The target is a DinB-like domain-containing protein from Deinococcus.

Target sequence: MPHLLHFTPAPARTPEVGVLLSVLHEARARTLAHLAERPPDLDRQPAVGHSAGTLLYHVAAIELDWLYAEVRQEPFPDAVQEWFPHDVRDAAGHLSVVTGEPLERHLARLAWVRARLDDTFRDMTLPEFRRARRLEAYDVTPEWVLMHLSLHETHHAGQLALLP

Starting minibinder sequence: SLERAEKILKALLRLEKSAKEHIAASKNEKETAKLEEILEAVNEAIERVEDFIENGGDDDDEEELKELQKLYNSILKEHRKTKRRRPKYH

Predicted starting complex, target first:
């Protein structure tokens, strides 16, 4: 019997939210599976690109930023001070280099942000999911943000997979 | 208290340094103007936290400490938003 490839939308009040959440959750599951199969040297700077630690911090930081600056439009929670001591990018525009943290810390940071994202989206109504948040430079919907974050993590997971 | 206030101050001093570095590197007038607004807000927040610390800390109001934390959280979010690479639209 052939193996069935299928997926189940994530639990959400709004089916459309559940579908996009499941894509984001799958991207994370693939990231985590790779890390478990090939545990990286987190601080090792490759000749080209970014270390695993820098990439993992960056994935968490971007998810946090889009969640609070665009979707929620609220101040960061107090805990962000401890979870995110680095800028997203340095003054030259490069990803902030992150070293000296064990994999467990990186995974906990990712999970901490994801829990707040999941809570925000799970109860969101369809009108709210598709209501544009108006910002100085652009307008954006929470629906677009979920799509973007899925692509963003997948892009960096590809970079992570190329590390030795 | 006083320990939490000192942690907030340390975080604000790091943010002040970061904002100054980003202003010096900025080549965009709109970006520079926003970063200068952020730096002004950081400097005002530093004064408030220093005043809180100087006035004993033992008389500290948990409500004021919560407001100082919220102030830092808001400024940090705006700084990170300013320095995040924006997606292209087409």
């Amino acid at each position: 019997m052939p193996h069935l490839l299928h997926f189940t939308p994530a639990p959400a009040r709004t089916p459309e939210v559940g579908v996009l959440l499941s894509v984001l959750h799958e991207a994370r599951a693939r990231t985590l599976a790779h890390l478990a199969e090939r545990p990286p040297d987190l601080d090792r700077q490759p000749a080209v690109g970014h270390s695993a630690g820098t990439l993992l911090y960056h994935v968490a930081a971007i998810e946090l930023d889009w969640l609070y600056a665009e979707v929620r439009q609220e101040p960061f929670p107090d805990a962000v001070q401890e979870w995110f001591p680095h800028d997203v990018r340095d003054a030259a525009g490069h990803l902030s280099v992150v070293t000296g943290e064990p994999l467990e810390r990186h995974l906990a940071r990712l999970a901490w942000v994801r829990a707040r994202l999941d809570d925000t989206f799970r109860d969101m109504t369809l009108p709210e999911f598709r209501r544009a948040r108006r910002l100085e430079a652009y307008d954006v919907t929470p629906e677009w943000v979920l799509m973007h974050l899925s692509l963003h993590e997948t892009h960096h997971a590809g970079q992570l997979a190329l590390l030795p | 208290s006083l320990e939490r206030a000192e942690k907030i101050l340390k975080a604000l001093l790091r943010l002040e340094k970061s904002a100054k570095e980003h202003i010096a590197a900025s080549k965009n007038e709109k970006e520079t103007a926003k970063l200068e607004e952020i730096l002004e807000a950081v400097n005002e927040a530093i004064e408030r936290v220093e005043d809180f610390i100087e006035n004993g800390g033992d008389d500290d109001d948990e409500e004021e400490l919560k407001e100082l934390q919220k102030l830092y959280n808001s400024i940090l979010k705006e700084h990170r938003k300013t320095k995040r690479r924006r997606p292209k639209y087409h």

All structures and binding outcomes described here are computed predictions, with no measurements behind them.

The first design makes two swaps in the starting binder, E21→W and P87→Q. E21, in helix 1, only grazes target A91, while P87, in the C-terminal loop, rests against target W66, W144 and H148. Think of the pair as a large downgrade to predicted binding. The variant cannot be placed reliably on the target. Taking proline away from an aromatic patch may be costly, but the bulky tryptophan could also be responsible. The starting sequence remains the working design.

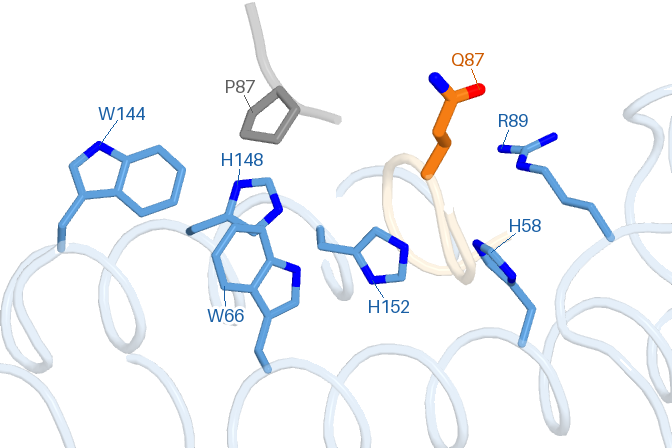
P87→Q overlaid on the earlier pose near target W66, W144 and H148, with the old side chain gray, the new one orange and target residues blue. Throughout, dashed lines are the polar contacts of just the one model drawn; some don't hold up in repeat predictions, and the text doesn't count them.

Next come Q69→Y and S74→I in binder helix 3. Q69 lies against target D78 and hydrogen-bonds to target Q81, and S74 just reaches target P75. Carrying these swaps, the modelled complex appears far less stable than that of the working design. No dependable binding geometry emerges. Larger, more hydrophobic side chains may fit this largely polar stretch poorly.

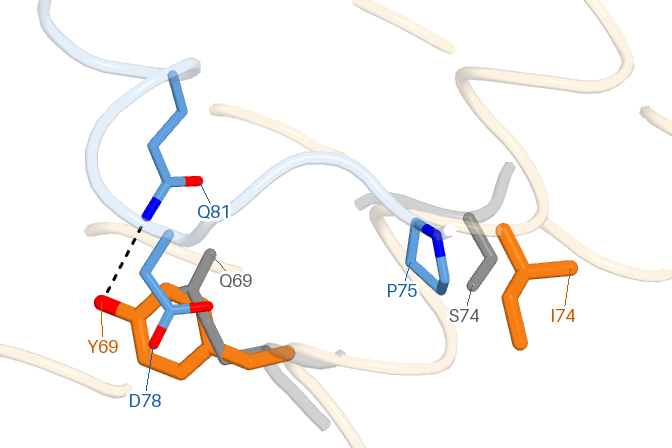
Q69→Y and S74→I beside target P75, D78 and Q81.

Another design pairs K70→E with H90→G. Binder K70, in helix 3, brushes target P75, and the terminal H90 has no lasting partner. The binder bearing both swaps is predicted to stick to the target better than the working design. Neither new residue holds a steady contact in this model, so the contacts do not explain the gain. Both swaps enter the working design.

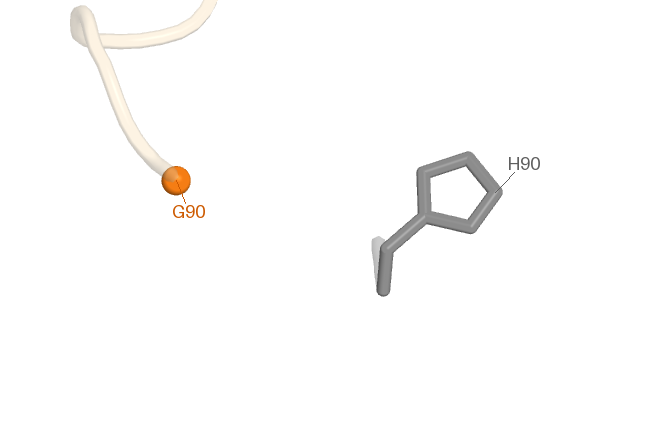
H90→G, with the old binder overlaid on the new pose and no target residue close enough to draw.

Y72→D replaces a helix 3 tyrosine that leans on target Q81. Computed binding deteriorates sharply after this swap. The aspartate finds no stable partner and the binder shifts, so that its Q69 loses the hydrogen bond to target Q81 and its R80 leaves target V88. The ring probably helps seat the helix, a job for which a short carboxylate near an acidic surface is poorly suited.

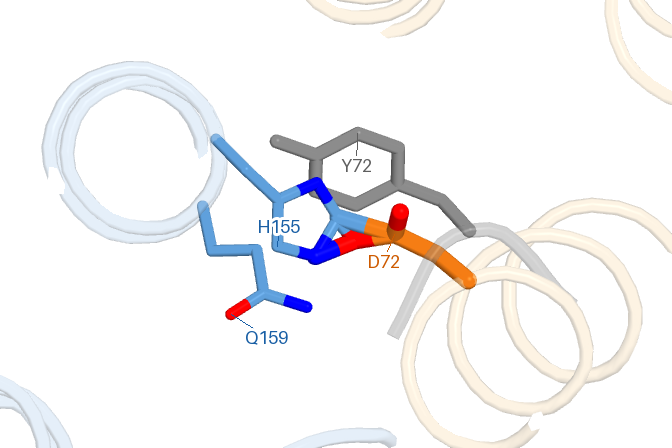
Y72→D with target H155 and Q159, the old binder overlaid on the new pose.

In helix 1, K7→F changes a residue whose backbone hydrogen-bonds to target Q81. The variant is expected to bind less tightly than the working design. F7 keeps that bond and adds packing against target Q81 and E82. Elsewhere, binder R14 bonds to the backbone of target P85 and binder K34 forms a salt bridge with target E136, while binder R80 loses target V88. A phenyl ring may suit this polar, acidic site less well than lysine, although the contacts alone do not account for the decline.

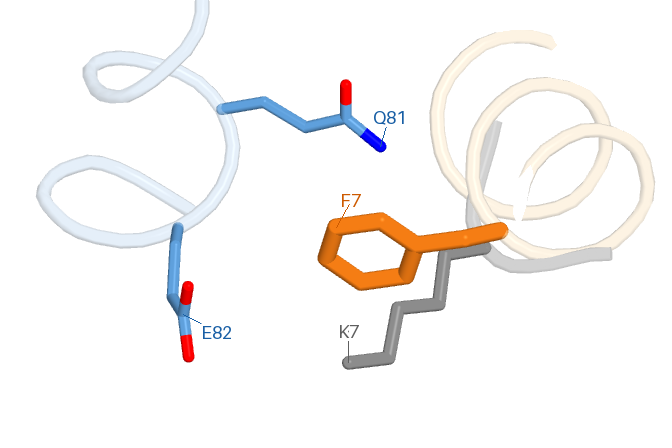
K7→F beside target Q81 and E82.

N73→D and R80→K are made together in helix 3. Binder N73 sits against target F76 and hydrogen-bonds to its backbone and to target D78. Binder R80 forms a salt bridge with target D65, lies along D65 and V88, and bonds to the backbone of target A61. Think of these swaps as a major downgrade to predicted binding. The bound arrangement becomes uncertain. Repulsion between the new aspartate and target D78 is a plausible cause, but its effect cannot be separated from that of the lysine.

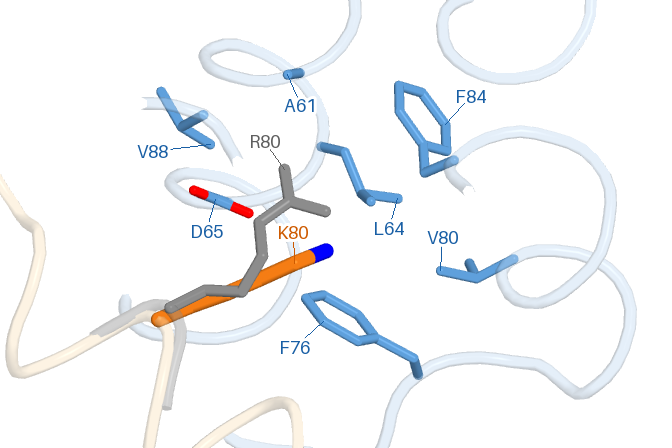
R80→K overlaid on the earlier pose, among target residues including A61, D65, F76 and V88.

The next design combines S18→Y and A25→I in helix 1, where S18 hydrogen-bonds to target D87 and A25 meets target A91. With both swaps, the computed complex appears much less stable than that of the working design. It has no well-defined pose from which to read contacts. Both swaps enlarge small side chains, and either might crowd the target loop.

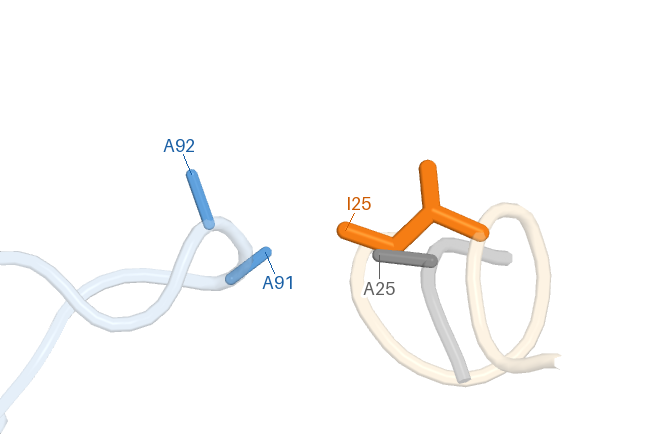
A25→I overlaid on the earlier pose near target A91 and A92.

K77→P removes a helix 3 lysine that lies across target A69, E74 and F76 and hydrogen-bonds to the E74 backbone. The binder bearing this swap is predicted to hold the target far worse than the working design. Its position on the target is unresolved. Proline lacks the amide hydrogen needed for helical bonding and likely distorts this part of the binding helix.

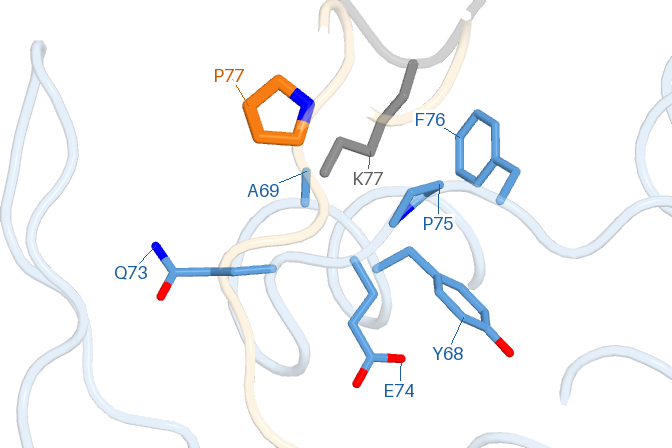
K77→P overlaid on the earlier pose, near target residues including A69, E74 and F76.

S18→L is then paired with R86→E. Binder S18 hydrogen-bonds to target D87, and R86, in the binder's C-terminal loop, rests on target Y138. Modelled binding deteriorates greatly. L18 only skims target D87 and E86 has no persistent contact, although binder K7 gains a salt bridge with target E82 and binder R14 a hydrogen bond to the backbone of target P85. The lost serine bond, the lost arginine packing or both may be the cause.

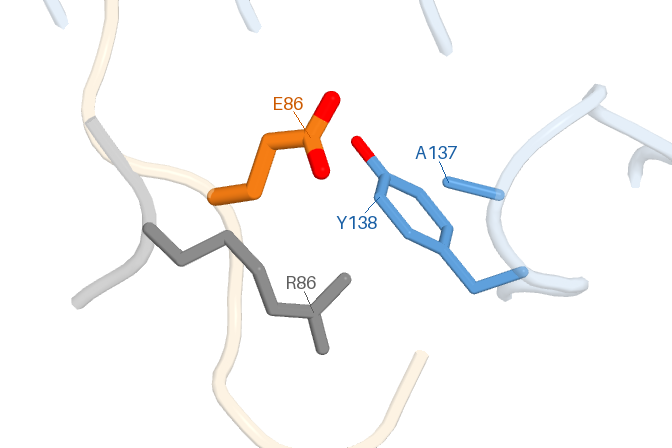
R86→E beside target A137 and Y138.

L76→P alters a helix 3 leucine that presses against target F76. With this swap, predicted binding weakens severely. No convincing bound structure results. The likely explanation is that proline both disrupts the helix and removes a hydrophobic partner for the target's ring.

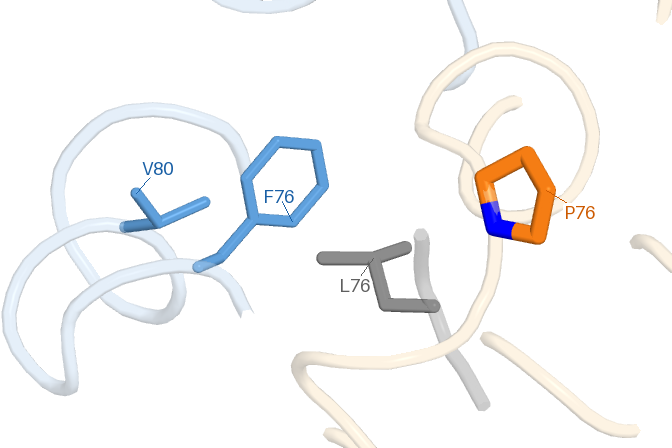
L76→P overlaid on the earlier pose near target F76 and V80.

At the end of helix 3, K83→Q replaces a lysine with no regular target contact. Think of this swap as an upgrade to predicted binding. Q83 lies against target D87 and hydrogen-bonds to it and to the backbones of target V88 and R89, while its own backbone also bonds to R89. Binder H22 gains a bond to the backbone of target R89, and binder K81 loses touch with target A69. The glutamine amide can both donate and accept hydrogen bonds, which probably suits this exposed loop. The swap joins the working design.

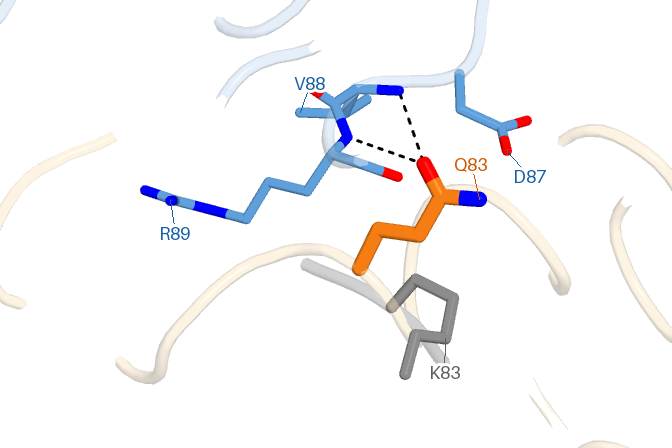
K83→Q beside target D87, V88 and R89.

The following design carries E31→V and N73→G. Binder E31, in helix 2, does not steadily engage the target, whereas N73 contacts target F76 and hydrogen-bonds to its backbone and to target D78. The modelled complex appears about as stable as that of the working design, which is retained. V31 stays unengaged, and G73 makes a backbone-to-backbone hydrogen bond with target F76. The asparagine side chain thus seems dispensable, perhaps because the backbone bond compensates.

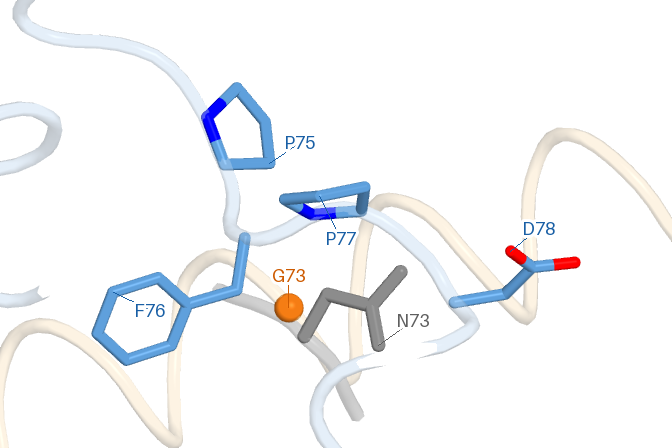
N73→G beside target P75, F76, P77 and D78.

Y89→F removes the hydroxyl from a binder loop residue that only glances off target H148. The binder bearing it is predicted to stick about as well as the working design, and the swap is not kept. F89 makes no lasting contact, suggesting that the hydroxyl contributes little.

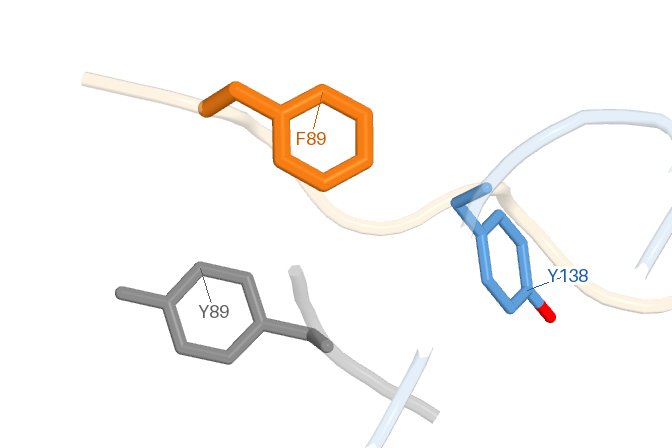
Y89→F near target Y138, with the old binder overlaid on the new pose.

I8→A and A11→S both lie in helix 1 near target Q81, which I8 touches lightly and A11 packs against. Computed binding remains comparable, and the working design stands. A8 loses contact, while S11 hydrogen-bonds to target Q81. Binder K7 and Q69 lose their bonds to that glutamine, and Q69 also leaves target D78. Meanwhile binder N73 and S74 settle against target P75, and binder R84 against target W66. These gains and losses may roughly cancel.

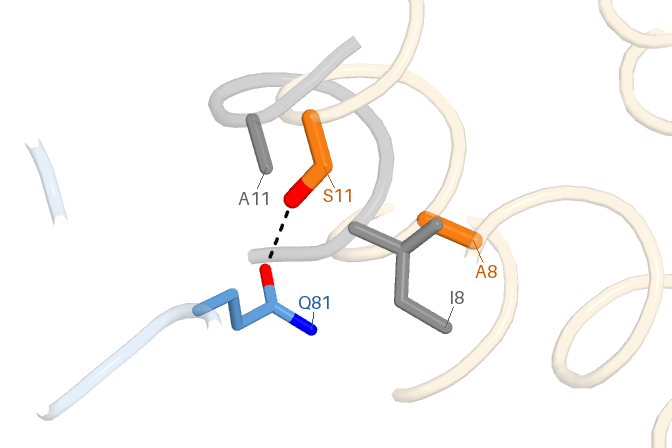
I8→A and A11→S beside target Q81.

K77→V changes the helix 3 lysine that now spans target Y68, A69, E74 and F76 and bonds to the E74 backbone. The variant is expected to bind more tightly than the working design. V77 nestles against target A69 and F76, while binder S74 and K81 gain packing with target P75 and A69, respectively. Binder R80 loses its bond to the backbone of target A61, and binder R85 no longer sits against the like-charged target R89. A compact nonpolar side chain plausibly suits this hydrophobic spot, and reduced repulsion may help. The swap is carried forward.

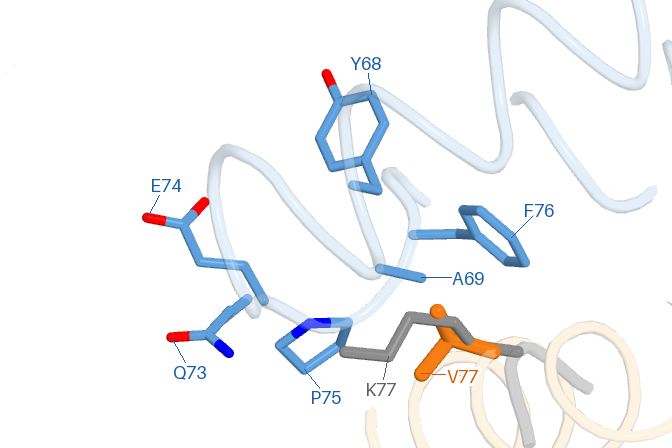
K77→V among target residues including Y68, A69, E74 and F76.

R14→K exchanges one basic residue for another in helix 1, where the arginine lies against target P85. With this swap, predicted binding holds steady. K14 hydrogen-bonds to the backbone of target P85, and binder R85 again approaches the positive target R89. Either basic side chain seems able to serve here, and the working design keeps its arginine.

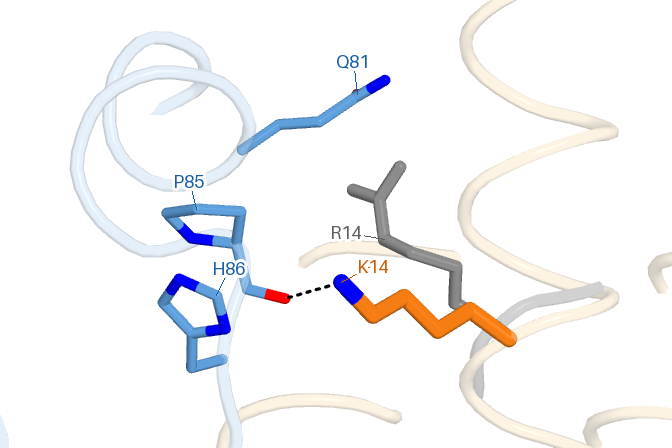
R14→K near target Q81, P85 and H86.

E37→K is combined with R80→F. Binder E37, in helix 2, has no consistent target partner, while R80 runs along target D65, F76 and V88 and forms a salt bridge with D65. Think of the pair as neutral for predicted binding. K37 stays free, and F80 covers the same target residues without the salt bridge. Binder K34, Y72 and N73 gain interactions with target E136, V80 and F76, respectively. Binder K7 loses its bond to target Q81, and binder R84 its packing against target I62 and D65. Filling the space at position 80 may matter more than charge. Neither swap is adopted.

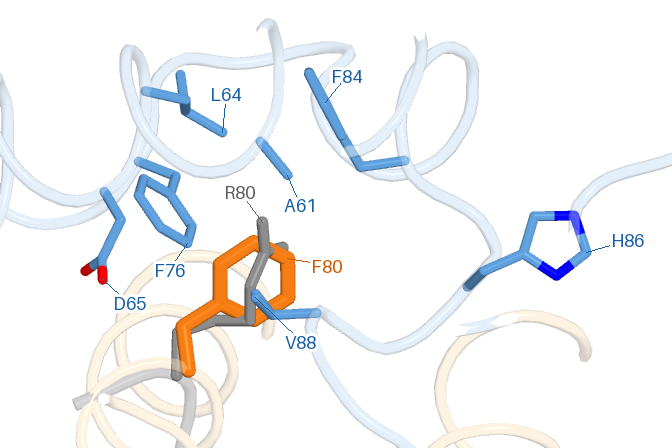
R80→F among target residues including D65, F76 and V88.

D60→N neutralizes a binder loop residue that makes no sustained contact with the target. Modelled binding remains comparable, so the working design is unchanged. N60 is equally unengaged, which probably explains why the swap matters so little.

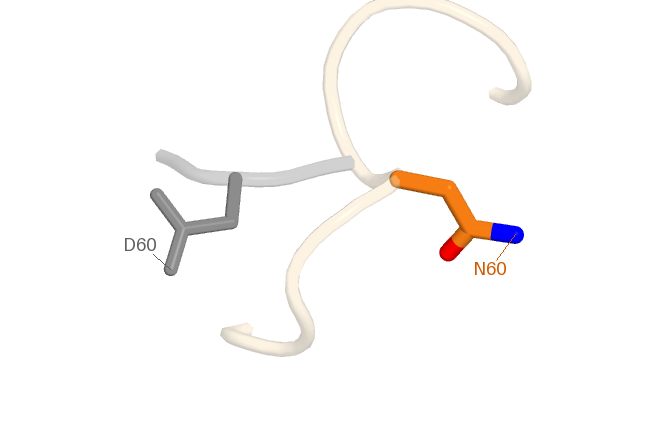
D60→N, with the old binder overlaid on the new pose and no target residue near enough to show.

The best design overall carries K70→E, K77→V, K83→Q and H90→G. It is predicted to bind far better than the starting binder, and its interface is modelled with confidence.

Final sequence: SLERAEKILKALLRLEKSAKEHIAASKNEKETAKLEEILEAVNEAIERVEDFIENGGDDDDEEELKELQELYNSILVEHRKTQRRRPKYG

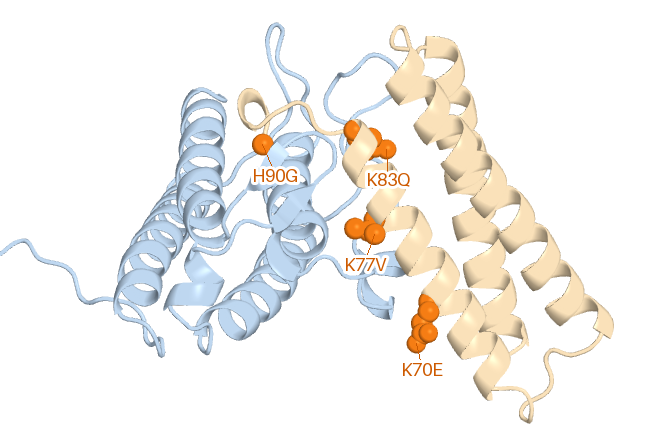
The whole final complex, with the target pale blue, the binder pale orange and side chains that differ from the start as orange spheres.

The predictions favor an intact helix 3 lying across target F76, with nonpolar side chains at binder positions 76 and 77 and valine preferred to lysine at 77. Binder position 80 appears to suit a large side chain that covers target D65, F76 and V88, whether arginine or phenylalanine, and tyrosine at binder position 72 seems to steady the helix against target Q81. The target loop from D87 to R89 favors hydrogen-bonding partners, most clearly glutamine at binder position 83, alongside binder S18 and H22. In the binder's tail, R84 pairs with target D65 and E70, P87 rests on target Y138 and W144, and the G90 backbone bonds to target W66. Binder positions 8, 11, 14, 31, 37, 60 and 89 tolerate the swaps tried, and position 73 accepts glycine.

The predictions disfavor proline at binder positions 76 and 77, aspartate at 72 and, less strongly, phenylalanine at 7. They also suggest caution with bulkier residues at 18, 21, 25, 69 and 74, acidic residues at 73 and 86, lysine at 80 and glutamine at 87, although each of these is seen only as part of a paired swap.